Designing a minibinder against a DUF2797 protein

The surface this binder covers is a patchwork: loops carrying cysteines and exposed backbone, a hydrophobic cluster of leucines and phenylalanine, and several acidic side chains. It belongs to a DUF2797 domain-containing protein from Bacillota, and the sequence here may be just one domain of it.

The target: MRCPNCNGKDIGKIGIRQYYCWTCFVEMTVENNTLLLHQVEADGSLSSLNDLFNEEERRLYGNS

The starting design, an 89-residue minibinder: SLKSELESLLEELKELRREAVRAVMEGDEEREEEIGRELINLIREVIEEAGIEDEALEEFIESEDFSSSTISRILLNAMRKLREVIQSL

Backbone model:
Amino acid sequence: MRCPNCNGKDIGKIGIRQYYCWTCFVEMTVENNTLLLHQVEADGSLSSLNDLFNEEERRLYGNS
Amino acid sequence: SLKSELESLLEELKELRREAVRAVMEGDEEREEEIGRELINLIREVIEEAGIEDEALEEFIESEDFSSSTISRILLNAMRKLREVIQSL
């Protein structure tokens, strides 16, 4: 798995279907071959990042 | 209109982010530096036109730290902030 934002490999598993990019601080949830992207705001809420990336960037498999 | 101008800036940031990823994947260090300088110019436009006050964006402009990790985080921060302004219009 690679981070959709930086394409880095420094990814940690933080739960079932949940991953974290240690470079960009982006949370990733796997749903149906697609990554759902979030970041925690200063107030503790989750902010979706999905509209900042196109479908290909958020696809888990199929880039090959 | 202001909204359409800000939307164009957001699209430029998105494209620059994709270029930054490609430059890292290709090991093109000269292109990475060019992208950092383009990002400084884009961030200045975002701050000025959208009225954004953000300490991290201003620190980036002054530090000129063009490491790939910094570029990736700054681009994401700028896009998030600009999107919030666009959605308020």

Every structure and binding outcome below is computed, with nothing measured at the bench.

The binder touches the target with its first and fourth helices. Its Leu76 and Met79 rest on the hydrophobic cluster, while its Arg17, Arg18, Arg80 and Arg83 pair with the acids. Each round makes replacements in the running best.

Is changing Val21 to Trp and Arg80 to His harmful or helpful to the complex? Neither; the prediction is roughly neutral. On the first helix, tryptophan keeps valine's contacts with target Cys6 and Asn7, reaches Pro4 and adds hydrogen bonds to Cys3 and Asn7. On the fourth, histidine trades a salt bridge to target Glu41 for a hydrogen bond and loses Gln39 and Leu49. Gains and losses may cancel, and the starting design stays.

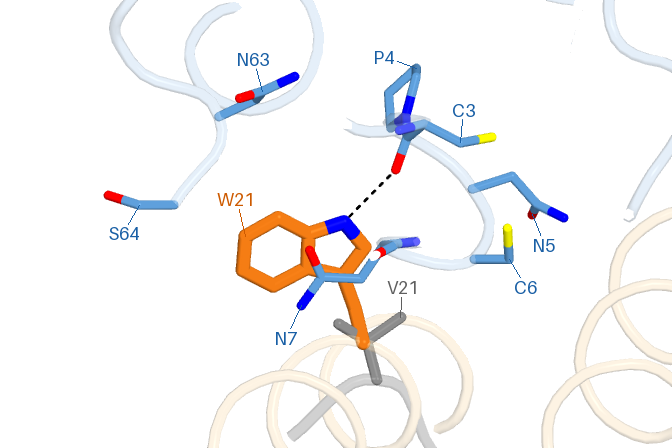
Val21 to Trp near target Cys3, Pro4, Cys6 and Asn7, with the old side chain gray, the new one orange and target residues blue. In every panel, a dashed line is a polar contact in that particular model; some don't hold up in repeat predictions, and the text doesn't count them.

On a budget that covers only improvements, does Arg17 to Ile qualify? It doesn't; predicted binding falls sharply. This first-helix arginine hydrogen-bonds to the backbone of target Pro4 and Asn5, lies against Phe53 and forms a salt bridge with Glu57. With isoleucine, no reliable complex emerges, probably because a short hydrocarbon cannot supply those polar links.

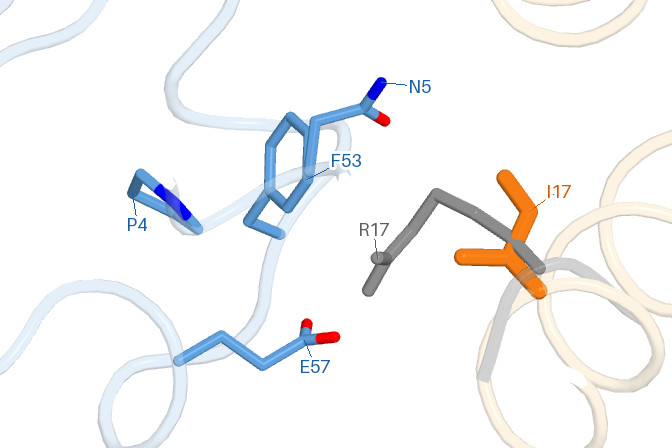
Arg17 to Ile, laid onto the earlier pose beside target Pro4, Asn5, Phe53 and Glu57.

Any binding penalty from Arg17 to Asn, Val24 to Ala, Arg44 to Glu and Glu53 to Ser? Yes, a large predicted penalty, and the binder's placement becomes uncertain. Of the four, only Arg17 has steady target contacts beforehand, so suspicion falls on the short, uncharged asparagine.

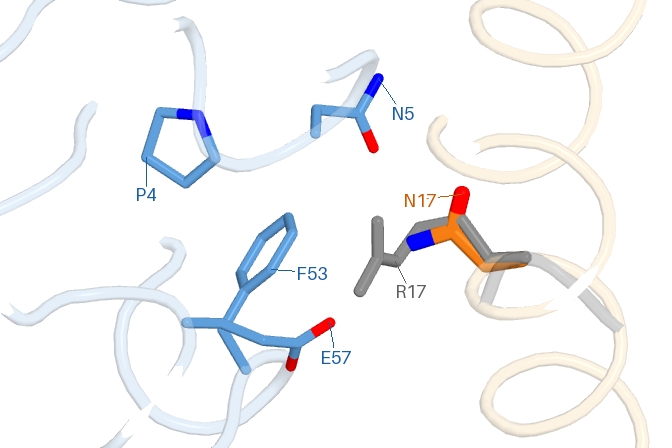
Arg17 to Asn, overlaid on the earlier pose with target Pro4, Asn5, Phe53 and Glu57.

If the running best acquires Arg80 to Lys, which way does binding move? Upward, the prediction says, and Lys80 is carried forward. Like arginine, lysine bridges to target Glu41, hydrogen-bonds to Gln39 and leans on Leu49. Its smaller charged tip may fit more comfortably, but the unchanged contacts do not explain the gain.

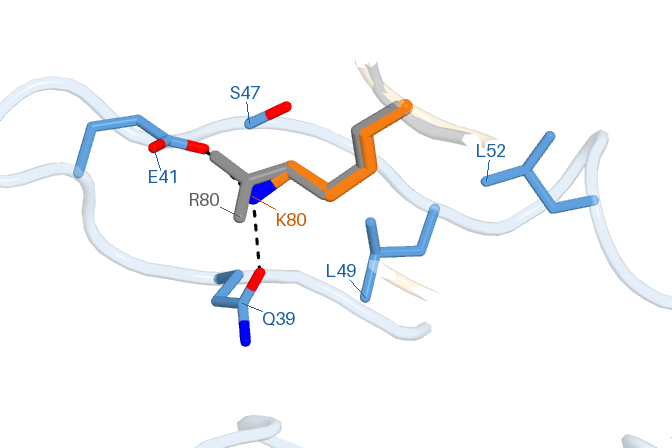
Arg80 to Lys among target Gln39, Glu41 and Leu49.

Does Ser72 to Met harm or help the complex? Neither; modelled binding is about the same, so it is not kept. This fourth-helix position already touches target Cys6 and hydrogen-bonds to Asn5 through its own backbone. Methionine adds packing against Asn5, but binder Lys14, Arg18 and Met25 each lose a contact, perhaps offsetting it.

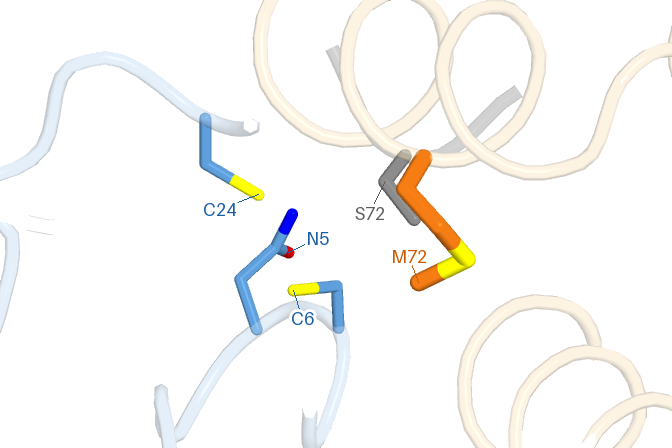
Ser72 to Met beside target Asn5, Cys6 and Cys24.

If only stronger binders make the cut, does the combination of Glu62 to Arg, Ser67 to Glu, Ser69 to Ala and Ser72 to Met qualify? It does; predicted binding rises, and all four join the running best. Met72 again lies against target Asn5 and Cys6. Binder position 69 still only grazes target Thr23, and the other two make no lasting contact. Since methionine alone is neutral, the gain seems to need at least one of its companions, for reasons the contacts leave open.

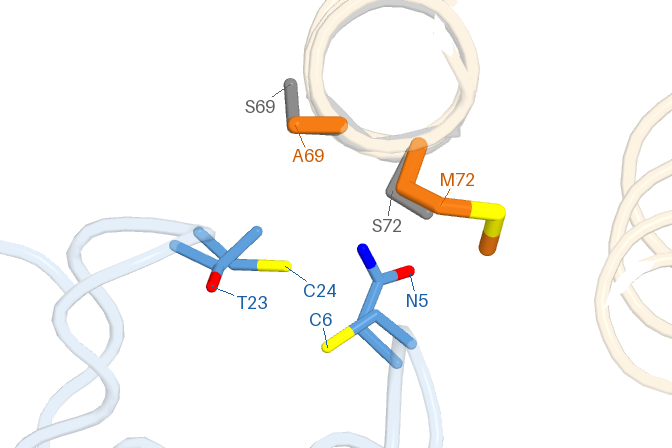
Ser72 to Met and Ser69 to Ala with target Asn5, Cys6, Thr23 and Cys24.

Is there a cost to combining Arg17 to His, Glu32 to Leu, Met72 to Ala and Lys80 to Arg? Yes, a heavy predicted cost, with no dependable bound arrangement. Binder position 32 has no steady hold on the target, but the other replacements remove Arg17's network, shorten the side chain beside target Cys6 and undo the Lys80 gain. Their shares cannot be separated.

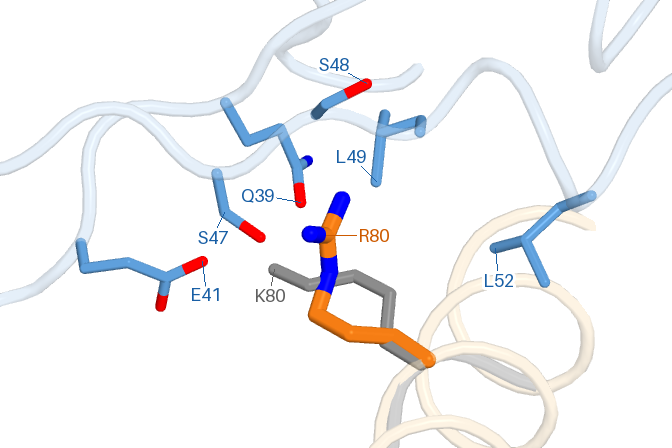
Lys80 to Arg, laid onto the earlier pose near target Gln39, Glu41 and Leu49.

Suppose the running best takes on Val21 to Gln and Arg73 to Gln: where does binding go? It is expected to go up, and both are kept. Where valine only rests against the target loop, Gln21 hydrogen-bonds to the backbone of Pro4 and Asn5, a natural job for an amide. Binder Arg17 gives up those same partners and bonds to the backbone of target Leu52. On the fourth helix, Gln73 retains arginine's hydrogen bond to the backbone of target Thr23 but loses its packing on Thr23 and Phe25.

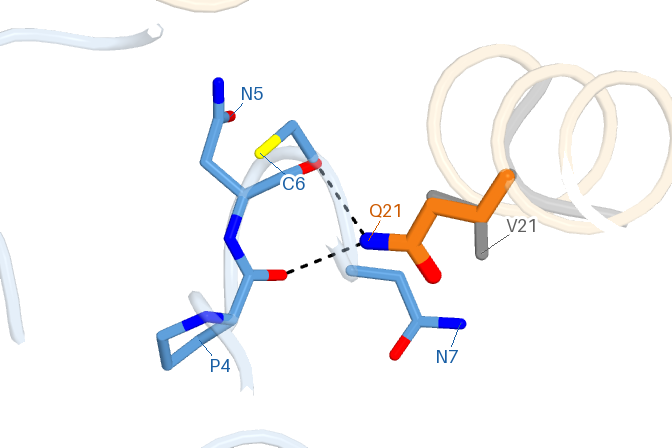
Val21 to Gln beside target Pro4, Asn5, Cys6 and Asn7.

Are Met72 to Asn and Arg83 to Ile harmful or helpful together? Very harmful, by prediction, and the binder cannot be placed reliably. Arg83, on the fourth helix, pairs with target Asp51, hydrogen-bonds to the Ser48 backbone and lies along Leu52. Isoleucine cannot make those polar contacts, though losing methionine beside target Cys6 may also matter.

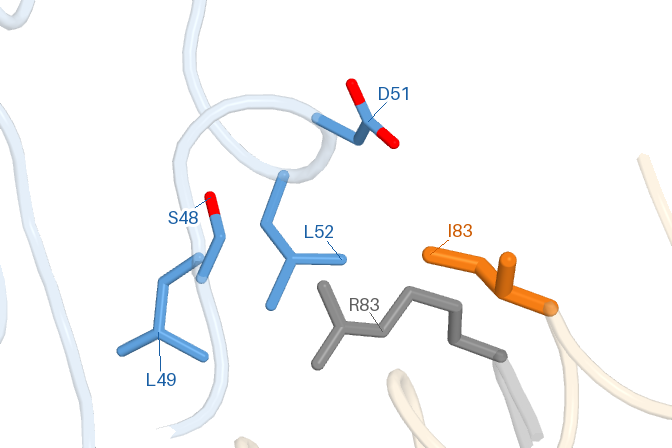
Arg83 to Ile with target Ser48, Leu49, Asp51 and Leu52.

With room only for gains, does Gln21 to Val earn a place? It doesn't; computed binding drops steeply. Valine settles back against target Cys6 and Asn7, and binder Arg17 returns from target Leu52 to Pro4 and Asn5. Because Gln73 is still present, this points to Gln21 as the key to that pair's earlier gain.

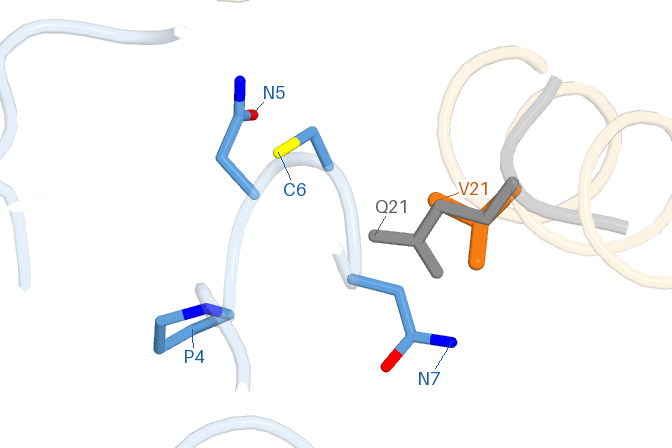
Gln21 to Val beside target Pro4, Asn5, Cys6 and Asn7.

Any penalty from Glu19 to Asp with Gln21 to Met? Yes, a large one is predicted. Binder position 19 makes no steady contact either way. Methionine covers target Asn5, Cys6 and Asn7 without glutamine's hydrogen bonds, and binder Arg18 loses its salt bridge to target Glu57. Packing alone appears to be a poor substitute for the amide.

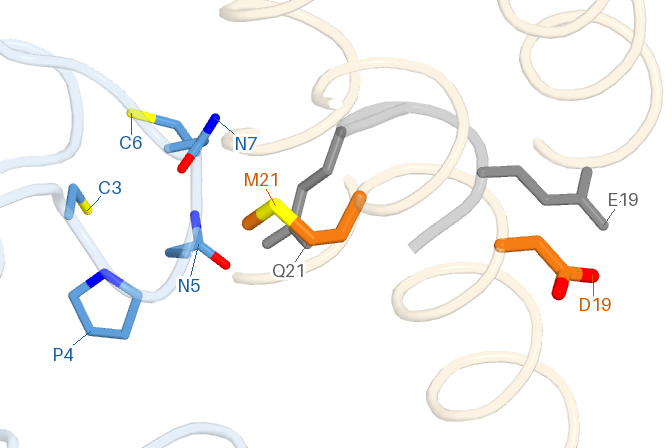
Gln21 to Met and Glu19 to Asp, with target Cys3 through Asn7.

Were the running best to acquire Arg17 to Met, which way would binding move? Far downward in the prediction, which finds no convincing complex. Methionine is long and flexible, but it cannot reproduce the salt bridge to target Glu57 or the hydrogen bond to Leu52. Length alone seems insufficient.

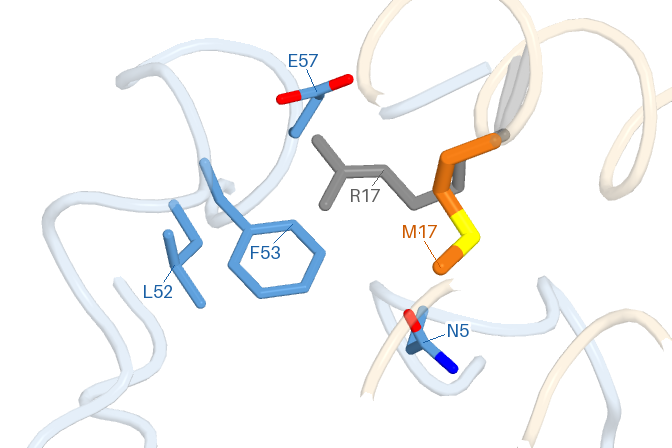
Arg17 to Met, overlaid on the earlier pose with target Asn5, Leu52, Phe53 and Glu57.

Does pairing Gln21 to Val with Met72 to Ala hurt or help? It hurts predicted binding badly. The valine replacement is costly alone but still gives a defined complex, whereas adding alanine leaves the placement uncertain. Met72's contact with target Cys6 may matter more once Gln21's hydrogen bonds are gone.

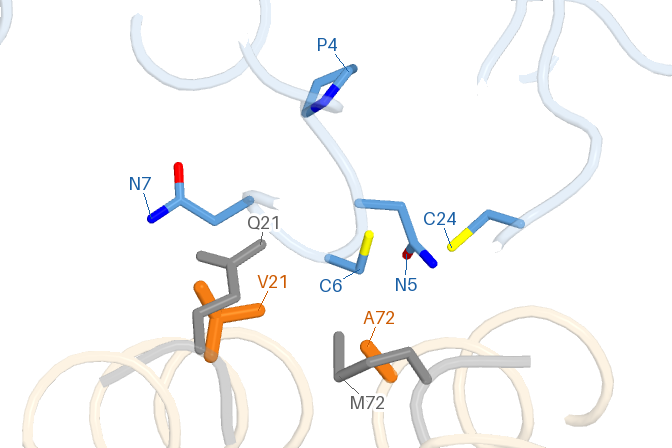
Gln21 to Val and Met72 to Ala near target Pro4 through Asn7 and Cys24.

Would a budget reserved for improvements cover Arg17 to His, Gln21 to Val, Met72 to Ala and Lys80 to Arg? No; modelled binding plunges, and no trustworthy pose remains. The four original side chains reach the target's Pro4 to Asn7 loop, Glu57 and Glu41, so several anchors are probably weakened at once.

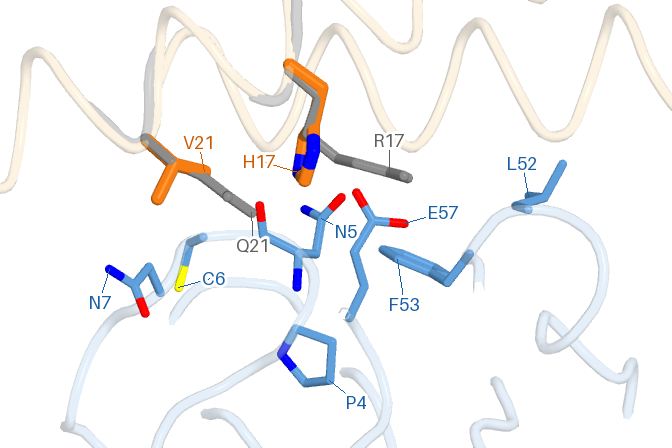
Arg17 to His and Gln21 to Val, laid onto the earlier pose with target Pro4 through Asn7, Leu52, Phe53 and Glu57.

Is there a price for Gln21 to Glu and Arg83 to Glu? Yes, a steep predicted one, with the binding geometry unresolved. Charged glutamate cannot donate hydrogen bonds to backbone carbonyls as Gln21 can, and at position 83 it would face the like charge of target Asp51. Either could account for the loss.

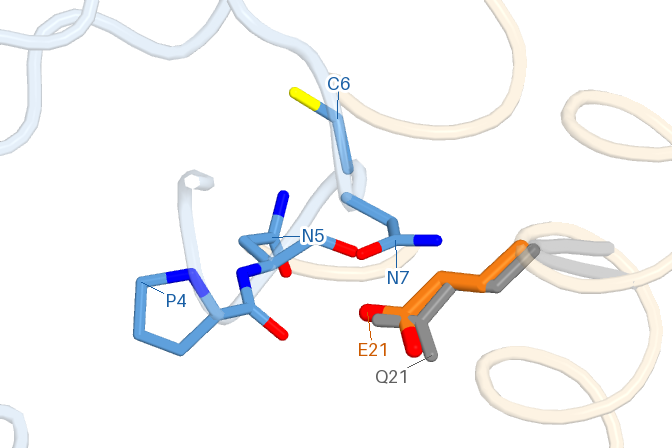
Gln21 to Glu beside target Pro4, Asn5, Cys6 and Asn7.

If the running best picks up Arg17 to Lys and Gln73 to Asp, where does binding head? Sharply downward, by prediction, with no clear docking position. Lysine keeps the charge but may not span target Leu52 and Glu57 as arginine does. Aspartate, meanwhile, cannot donate the hydrogen bond to target Thr23, so lysine cannot be singled out.

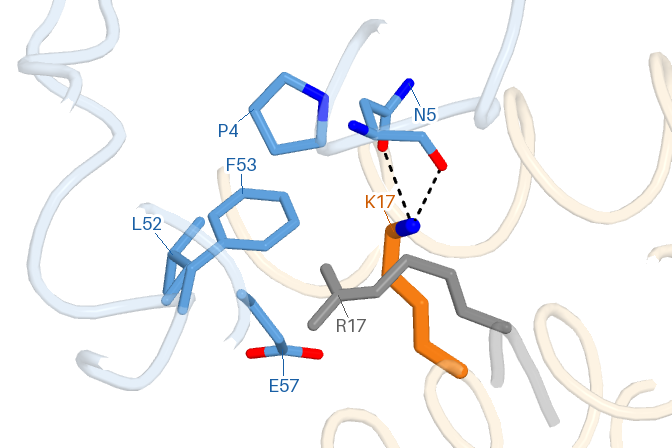
Arg17 to Lys with target Asn5, Leu52, Phe53 and Glu57.

The overall best comes from round eight and is predicted to bind far better than the start. It carries Val21 to Gln, Glu62 to Arg, Ser67 to Glu, Ser69 to Ala, Ser72 to Met, Arg73 to Gln and Arg80 to Lys.

Its sequence: SLKSELESLLEELKELRREAQRAVMEGDEEREEEIGRELINLIREVIEEAGIEDEALEEFIRSEDFESATIMQILLNAMKKLREVIQSL

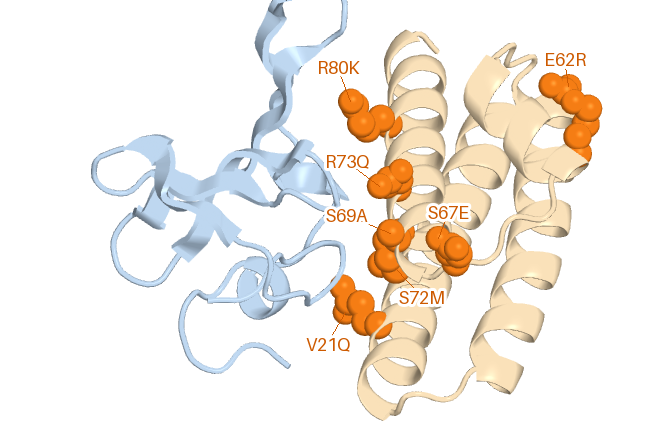
The whole final complex, with the target pale blue, the binder pale orange and side chains that differ from the start as orange spheres.

For this target, the predictions favor a binder that offers hydrogen bonds to exposed backbone and positive charges to the acids. The clearest preferences are arginine at 17, facing target Glu57; glutamine at 21, bonding to target Pro4 and Asn5; and lysine over arginine at 80, beside target Glu41. Arg83 opposite target Asp51, Met72 against target Cys6 and a hydrogen-bond donor at 73 also look useful, though that evidence comes from combined replacements. Binder Leu76 and Met79 cover target Leu49 and Leu52, but no alternatives are tested there.

The predictions argue against replacing Arg17, trading Gln21 for a side chain that only packs, or putting acidic residues at binder positions 21, 73 and 83.